Interviewer: The target is a polymerase nucleotidyl transferase domain-containing protein from Gammaproteobacteria.

Target sequence: MNETNDSNISISPREHAIVRDILKKYIAQYDVWAFGSRVKGPHKPYSDLDLVVMSNQPLEIGVYSDLVDAFTESDLPWKVDIVDWSTTSATFRDIILQRRCLIQKGNEPISKVDLK

Starting minibinder: PSLEEYKAEVDRLADEMIEAFNAAKDAAGAREAVVNFHNLVIEKYVKRGNPYGKELYRYGQKIAYEAMKKVKKMAAQ

Computed backbone of the complex, before any changes:
């Protein structure tokens, strides 16, 4: 029995769908991992959902702002904390890598190779 | 320099952003001020490998996020 990476996050199927739809709308190109208490446990009922965006560069501030606002305006009963991989420390990266769950597989945009 | 000294530098960049924001004629100009500030923090502290780069990035990101909320409010009017 292989579990998908999503099966190990302490969120309901309805909550999961909301998160996936928002991530797809604003940052579809990036792999996104859940970590923290909703993956490692234990957590309180309203603990944040901690997400890391696997970016090579910091997210553009307008994109970050739209993403945070979309989560804030959603029906989710807890906050979502968004972290850029590109700006994390080696120590924090080690913490994330110990226990994480893939919530979105990125679909990278076309490359600049399309330009002659 | 200490983390607090670097935060004071970011605060001065934010003051410059606020001046440009308040001088802007519309939401697009205000947005440009916020984007320029955010990119300056990235260029000065993240890309140059500052020992407090993570902390300064998150500090600047909070400032830029709050300013972007005001941009969105302007655009909605």
């Amino acid at each position: 029995m292989n579990e998908t990476n999503d099966s190990n996050i302490s969120i309901s199927p309805r909550e999961h769908a909301i998160v996936r739809d928002i991530l797809k709308k604003y940052i579809a190109q990036y792999d996104v991992w859940a970590f923290g208490s909703r993956v490692k446990g234990p957590h309180k009922p309203y603990s944040d959902l901690d997400l890391v965006v696997m970016s090579n560069q910091p997210l553009e501030i307008g994109v970050y702002s739209d993403l945070v606002d979309a989560f804030t305006e959603s029906d989710l009963p807890w906050k979502v904390d968004i972290v850029d991989w590109s700006t994390t420390s080696a120590t924090f990266r080690d913490i994330i890598l110990q226990r994480r769950c893939l919530i979105q597989k990125g679909n990278e945009p076309i490359s600049k190779v399309d330009l002659k | 320099p200490s983390l607090e000294e670097y935060k004071a530098e970011v605060d001065r960049l934010a003051d410059e952003m606020i001046e440009a924001f308040n001088a802007a004629k519309d939401a697009a100009g205000a947005r440009e001020a916020v984007v320029n500030f955010h990119n300056l923090v990235i260029e000065k502290y993240v890309k140059r490998g500052n020992p407090y780069g993570k902390e300064l990035y998150r500090y600047g990101q909070k400032i830029a996020y709050e300013a972007m909320k005001k941009v969105k409010k302007m655009a909605a009017q």

Designer: All structures and binding effects here are computed, not measured, and may be mistaken.

Interviewer: The first variant is K72→T, in the binder's third helix. The lysine hydrogen-bonds to target S65 and forms salt bridges with target D66 and D69. Would this be a step backward?

Designer: Yes, predicted binding worsens sharply. The variant can't be placed reliably on the target, so there are no new contacts to explain a drop that large. Threonine's branched side chain may sit poorly in this helix. The starting design remains the incumbent.

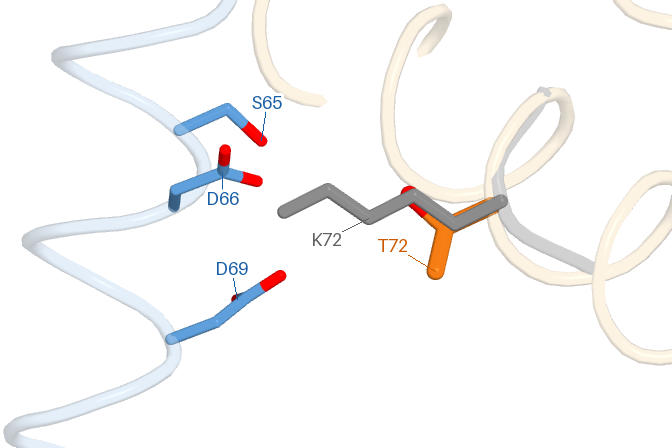
K72→T laid onto the starting pose, with the old side chain gray, the new one orange, and target S65, D66 and D69 blue. Throughout, dashed lines are the polar contacts of just the one model drawn; a bond that most other predictions lack is treated as absent in the text.

Interviewer: Next come R31→L and Y57→F together. Binder R31, in the second helix, pairs with target E60. Binder Y57, in the third, rests against target P58, D84 and T87 and hydrogen-bonds to that aspartate. Is binding impaired?

Designer: Not at all; it's predicted to be enhanced, and both changes are kept. L31 has no lasting target contact, while F57 retains target P58 and T87. Binder V34 now meets target I61, and binder H38 hydrogen-bonds to the backbone of target L59. The second helix may settle more snugly, but neither change can be credited alone.

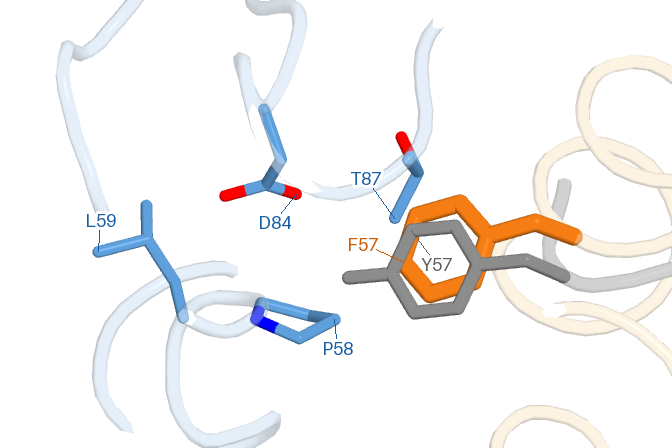
Y57→F beside target P58, L59, D84 and T87.

Interviewer: Binder K54, early in the third helix, lies against target F92. Is K54→N an upgrade over the incumbent?

Designer: Yes, a predicted upgrade, and it carries forward. Asparagine only grazes target T87 and T88, so new contacts hardly explain the gain. Perhaps it helps to remove a charge from beside a nonpolar ring.

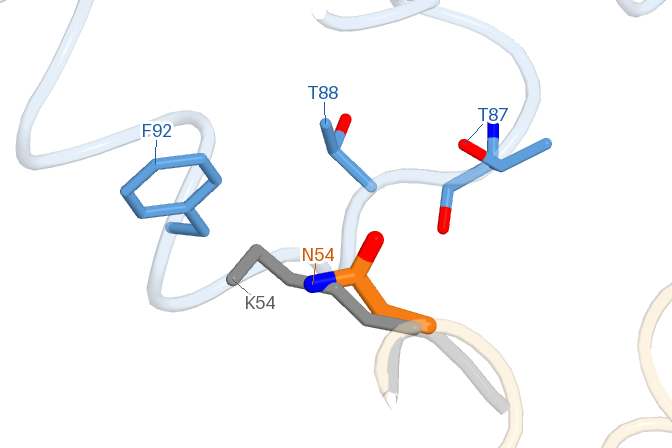
K54→N with target T87, T88 and F92.

Interviewer: A23, in the binder's first helix, has no regular contact with the target. Would A23→R set the binder back?

Designer: No, the prediction is more like standing still. Arginine finds no partner either, probably because the position lies away from the interface. The incumbent keeps alanine.

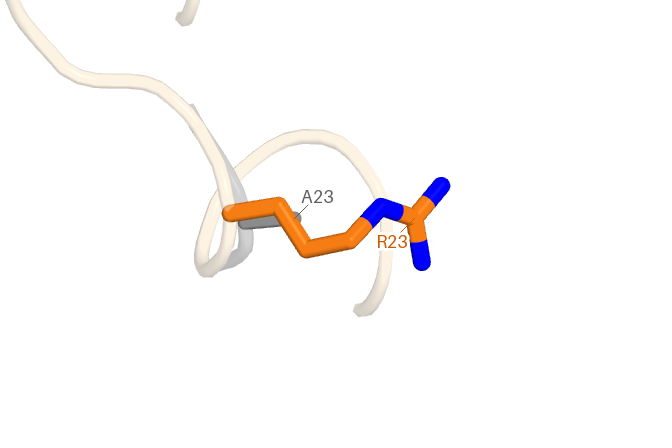
A23→R, with no target residue near enough to draw.

Interviewer: In the binder's second helix, I42 sits against target P58. Is binding impaired by I42→Y?

Designer: On the contrary, modelled binding improves, making this the incumbent. Tyrosine keeps target P58 and also reaches T87, although binder H38 loses its hydrogen bond to the target backbone. The longer aromatic side chain seems to span the loop proline and the helical threonine, which may outweigh that loss.

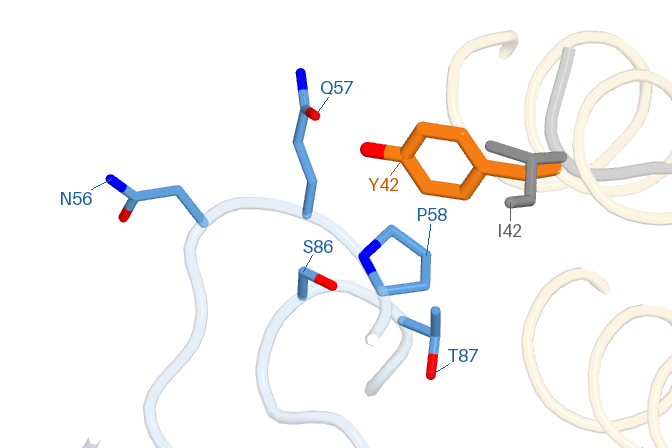
I42→Y near target N56, Q57, P58, S86 and T87.

Interviewer: A75, near the end of the binder's third helix, makes no consistent target contact. Is A75→E an upgrade?

Designer: No, it's predicted to be a sideways move. Glutamate doesn't engage the target either. Binder N54 and K72 gain hydrogen bonds to the backbone of target T87 and S65, respectively, but these apparently add little. The change is left behind.

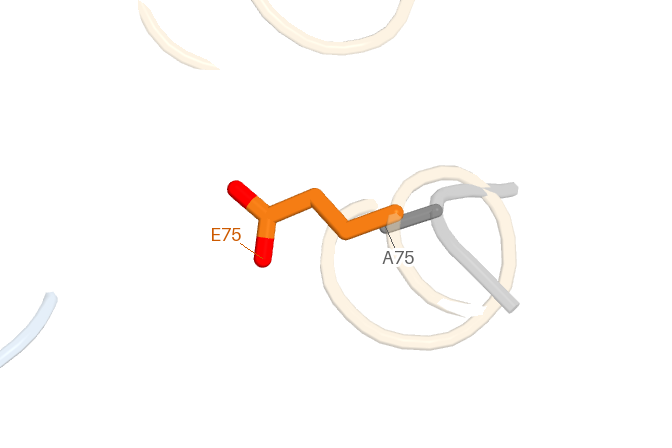
A75→E, with no target residue within drawing range.

Interviewer: Binder Y65, midway along the third helix, lies across target Y64, S65, V68 and D69, and hydrogen-bonds to the last. Would Y65→R be a step backward?

Designer: Yes, computed binding worsens, so tyrosine stays. Arginine forms a salt bridge with target D69 and still touches S65 and V68, but loses Y64. A charge pair apparently can't replace a broad ring lying against this target helix.

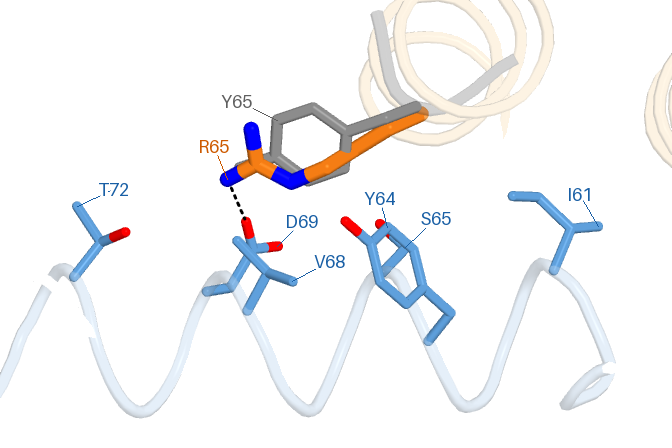
Y65→R among target I61, Y64, S65, V68 and D69.

Interviewer: Suppose that same binder tyrosine, with its ring contacts and hydrogen bond, becomes glutamine. Is binding impaired by Y65→Q?

Designer: Yes, it's predicted to be impaired, and the incumbent stands. Glutamine touches and hydrogen-bonds to target S65 alone, while binder K72 gains a bond to that serine's backbone. Both replacements offer polar interactions yet cover less of the helix, which suggests that the ring's coverage is what matters.

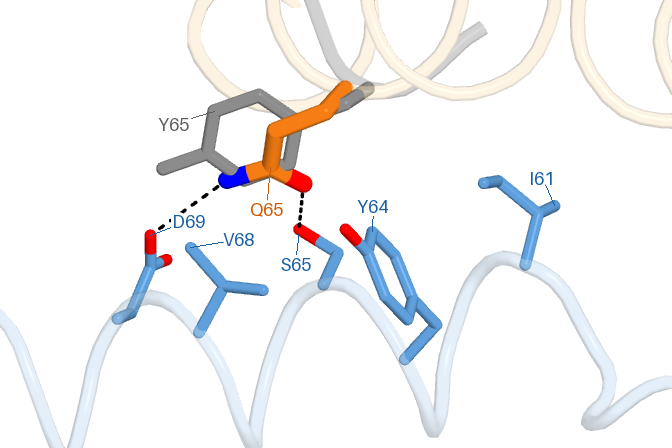
Y65→Q among target I61, Y64, S65, V68 and D69.

Interviewer: R58, in the binder's third helix, forms a salt bridge with D81 on a target strand. Is R58→H an upgrade over the incumbent?

Designer: No, it's a predicted downgrade. Histidine only brushes target D81 and I82. Being shorter and mostly uncharged at neutral pH, it probably lacks both the reach and the charge to pair with the aspartate. Arginine is retained.

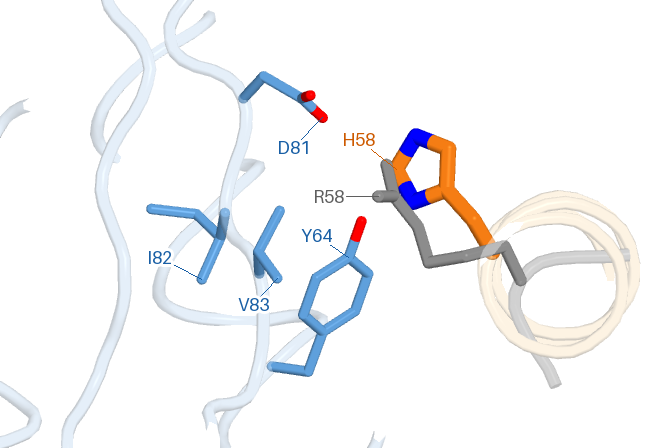
R58→H with target Y64, D81, I82 and V83.

Interviewer: In the incumbent, M68 of the third helix nestles against target I61 and S65. Would M68→Q be a step backward?

Designer: Yes, binding is expected to weaken, so methionine remains. Glutamine keeps target S65 but loses I61. The two side chains are similar in length, but a polar amide is probably a poorer neighbour for isoleucine than methionine's greasy tip.

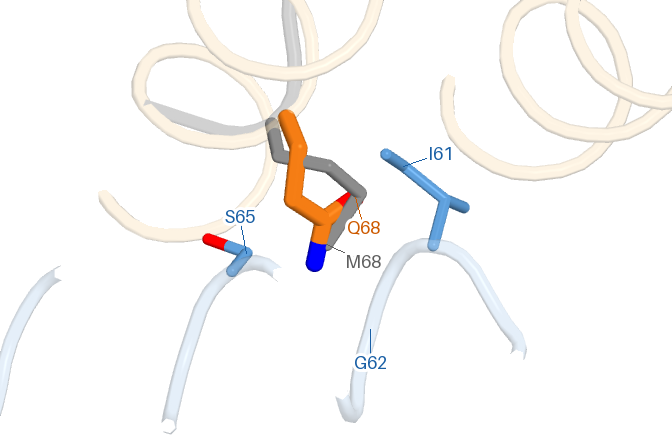
M68→Q beside target I61, G62 and S65.

Interviewer: Back to binder N54, which now just skims target T87. Does N54→Y impair binding?

Designer: Not at all; predicted binding is enhanced, and this becomes the incumbent. Tyrosine lies against target V83, T87, T88 and F92. Its ring seems to fill a partly nonpolar patch that the small asparagine leaves uncovered.

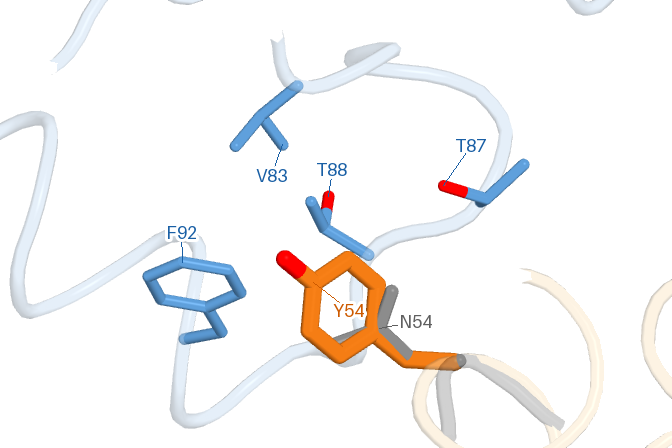
N54→Y with target V83, T87, T88 and F92.

Interviewer: Now V34→H and Y54→W come together. Binder V34, in the second helix, touches target I61, and binder Y54 covers the patch you just described. Is the pair an upgrade?

Designer: No, it's a large predicted downgrade, and neither change is kept. No dependable bound arrangement emerges. Histidine might be too polar or bulky beside target I61, or tryptophan too big for its patch, but their effects can't be separated.

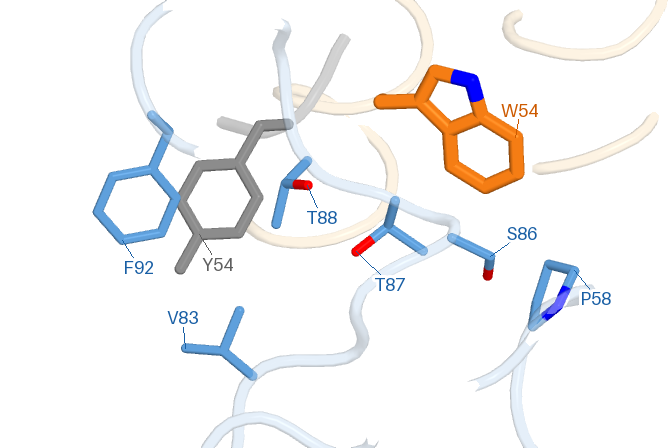
Y54→W near target P58, V83, S86, T87, T88 and F92.

Interviewer: V46, in the binder's second helix, leans on target T87. Would V46→N be a step backward?

Designer: No, predicted binding more or less stands still. Asparagine keeps that contact and hydrogen-bonds to the threonine's backbone, while binder Q61 loses a hydrogen bond to target Y64. The gain and loss may cancel. The incumbent keeps valine.

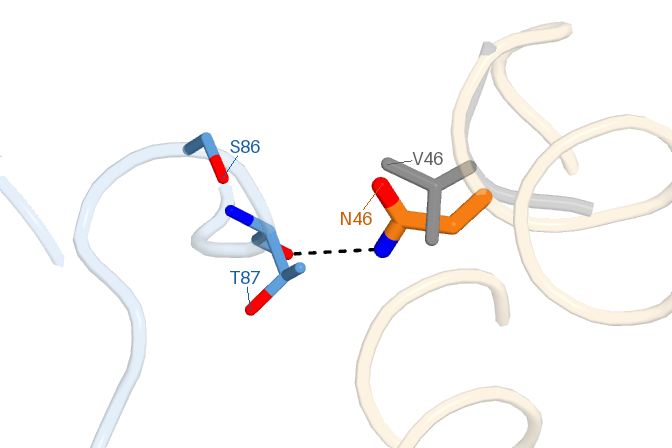
V46→N beside target S86 and T87.

Interviewer: Binder F57 rests its ring on target P58 and T87. Is binding impaired by F57→I?

Designer: Yes, the prediction has it impaired, so phenylalanine stays. Isoleucine holds only target T87. Binder Y42 also loses that threonine, and binder Q61 loses its hydrogen bond to target Y64. Being hydrophobic seems insufficient here: the ring's reach and flat shape may also help seat its neighbours.

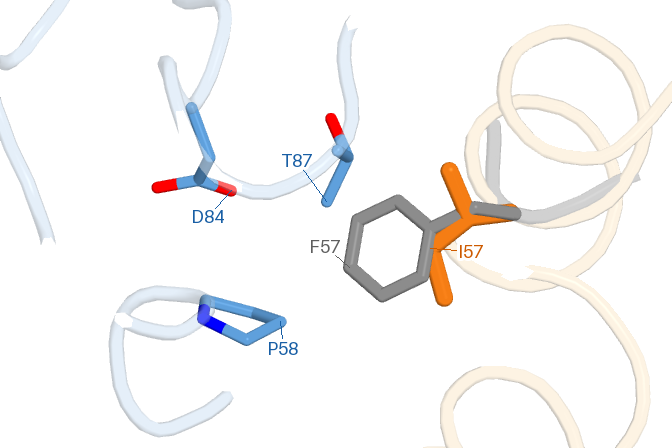
F57→I with target P58, D84 and T87.

Interviewer: Y54→K restores the binder's starting residue where tyrosine meets target V83, T87, T88 and F92. Is that an upgrade?

Designer: No, it's a downgrade in modelled binding, and tyrosine is retained. Lysine touches only target F92. This fits the earlier changes at this position: the patch appears to suit a ring better than a flexible, charged chain.

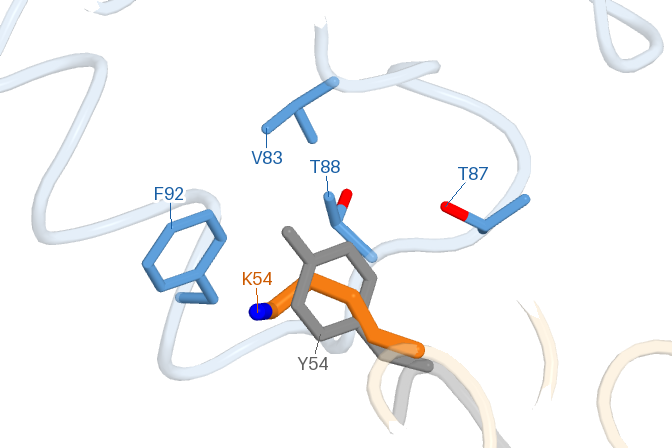
Y54→K with target V83, T87, T88 and F92.

Interviewer: Binder K72 still hydrogen-bonds to target S65 and pairs with target D66 and D69. Would K72→S be a step backward?

Designer: No, it's predicted to be more like standing still, and the incumbent is unchanged. Serine makes no sustained target contact, so the salt bridges look dispensable in this design. Lost contacts alone therefore don't explain the steep fall with threonine. Its branching may matter, or the starting design may depend more on the lysine.

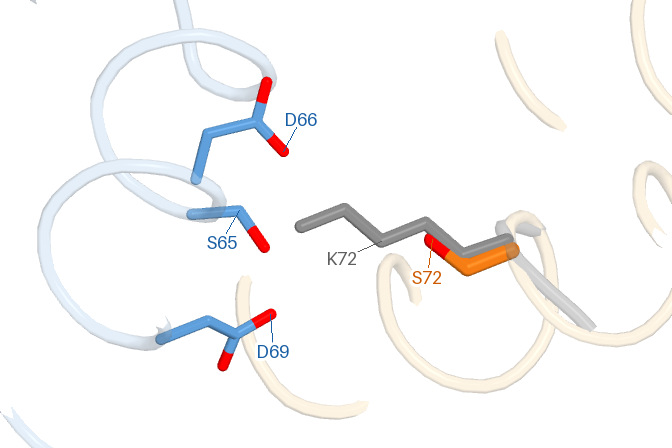
K72→S beside target S65, D66 and D69.

Interviewer: Which design comes out best overall?

Designer: The one carrying R31→L, I42→Y, K54→Y and Y57→F, with position 54 arriving by way of asparagine. It's predicted to bind far better than the start, and its interface is modelled with confidence.

Its sequence: PSLEEYKAEVDRLADEMIEAFNAAKDAAGALEAVVNFHNLVYEKYVKRGNPYGYELFRYGQKIAYEAMKKVKKMAAQ

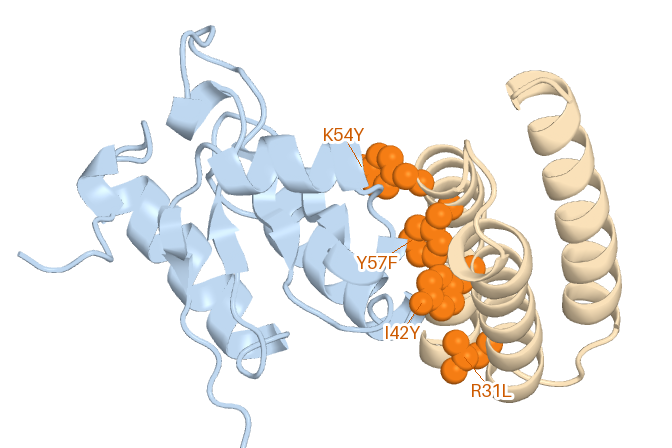
The whole final complex, with the target pale blue, the binder pale orange, and side chains that differ from the start as orange spheres.

Interviewer: What does this target want from a binder?

Designer: The predictions favor aromatic rings presented by the binder's second and third helices. Binder Y42 and F57 span target P58 and T87, binder Y54 covers the patch around target V83 and F92, and binder Y65 lies along the target helix bearing Y64 and V68.

They also favor a long, positive side chain at binder position 58, facing target D81, and a nonpolar one such as methionine at 68, which joins binder V34, H38 and A64 around target I61. Binder positions 23 and 75 tolerate the charges tried, 46 accepts asparagine, and 72 accepts serine in the best design.

On the binder, they argue against trading away the rings at 54, 57 and 65, even for a new salt bridge, and against histidine at 58 or glutamine at 68. The steepest predicted losses come with threonine at 72 in the starting design, and with histidine at 34 combined with tryptophan at 54.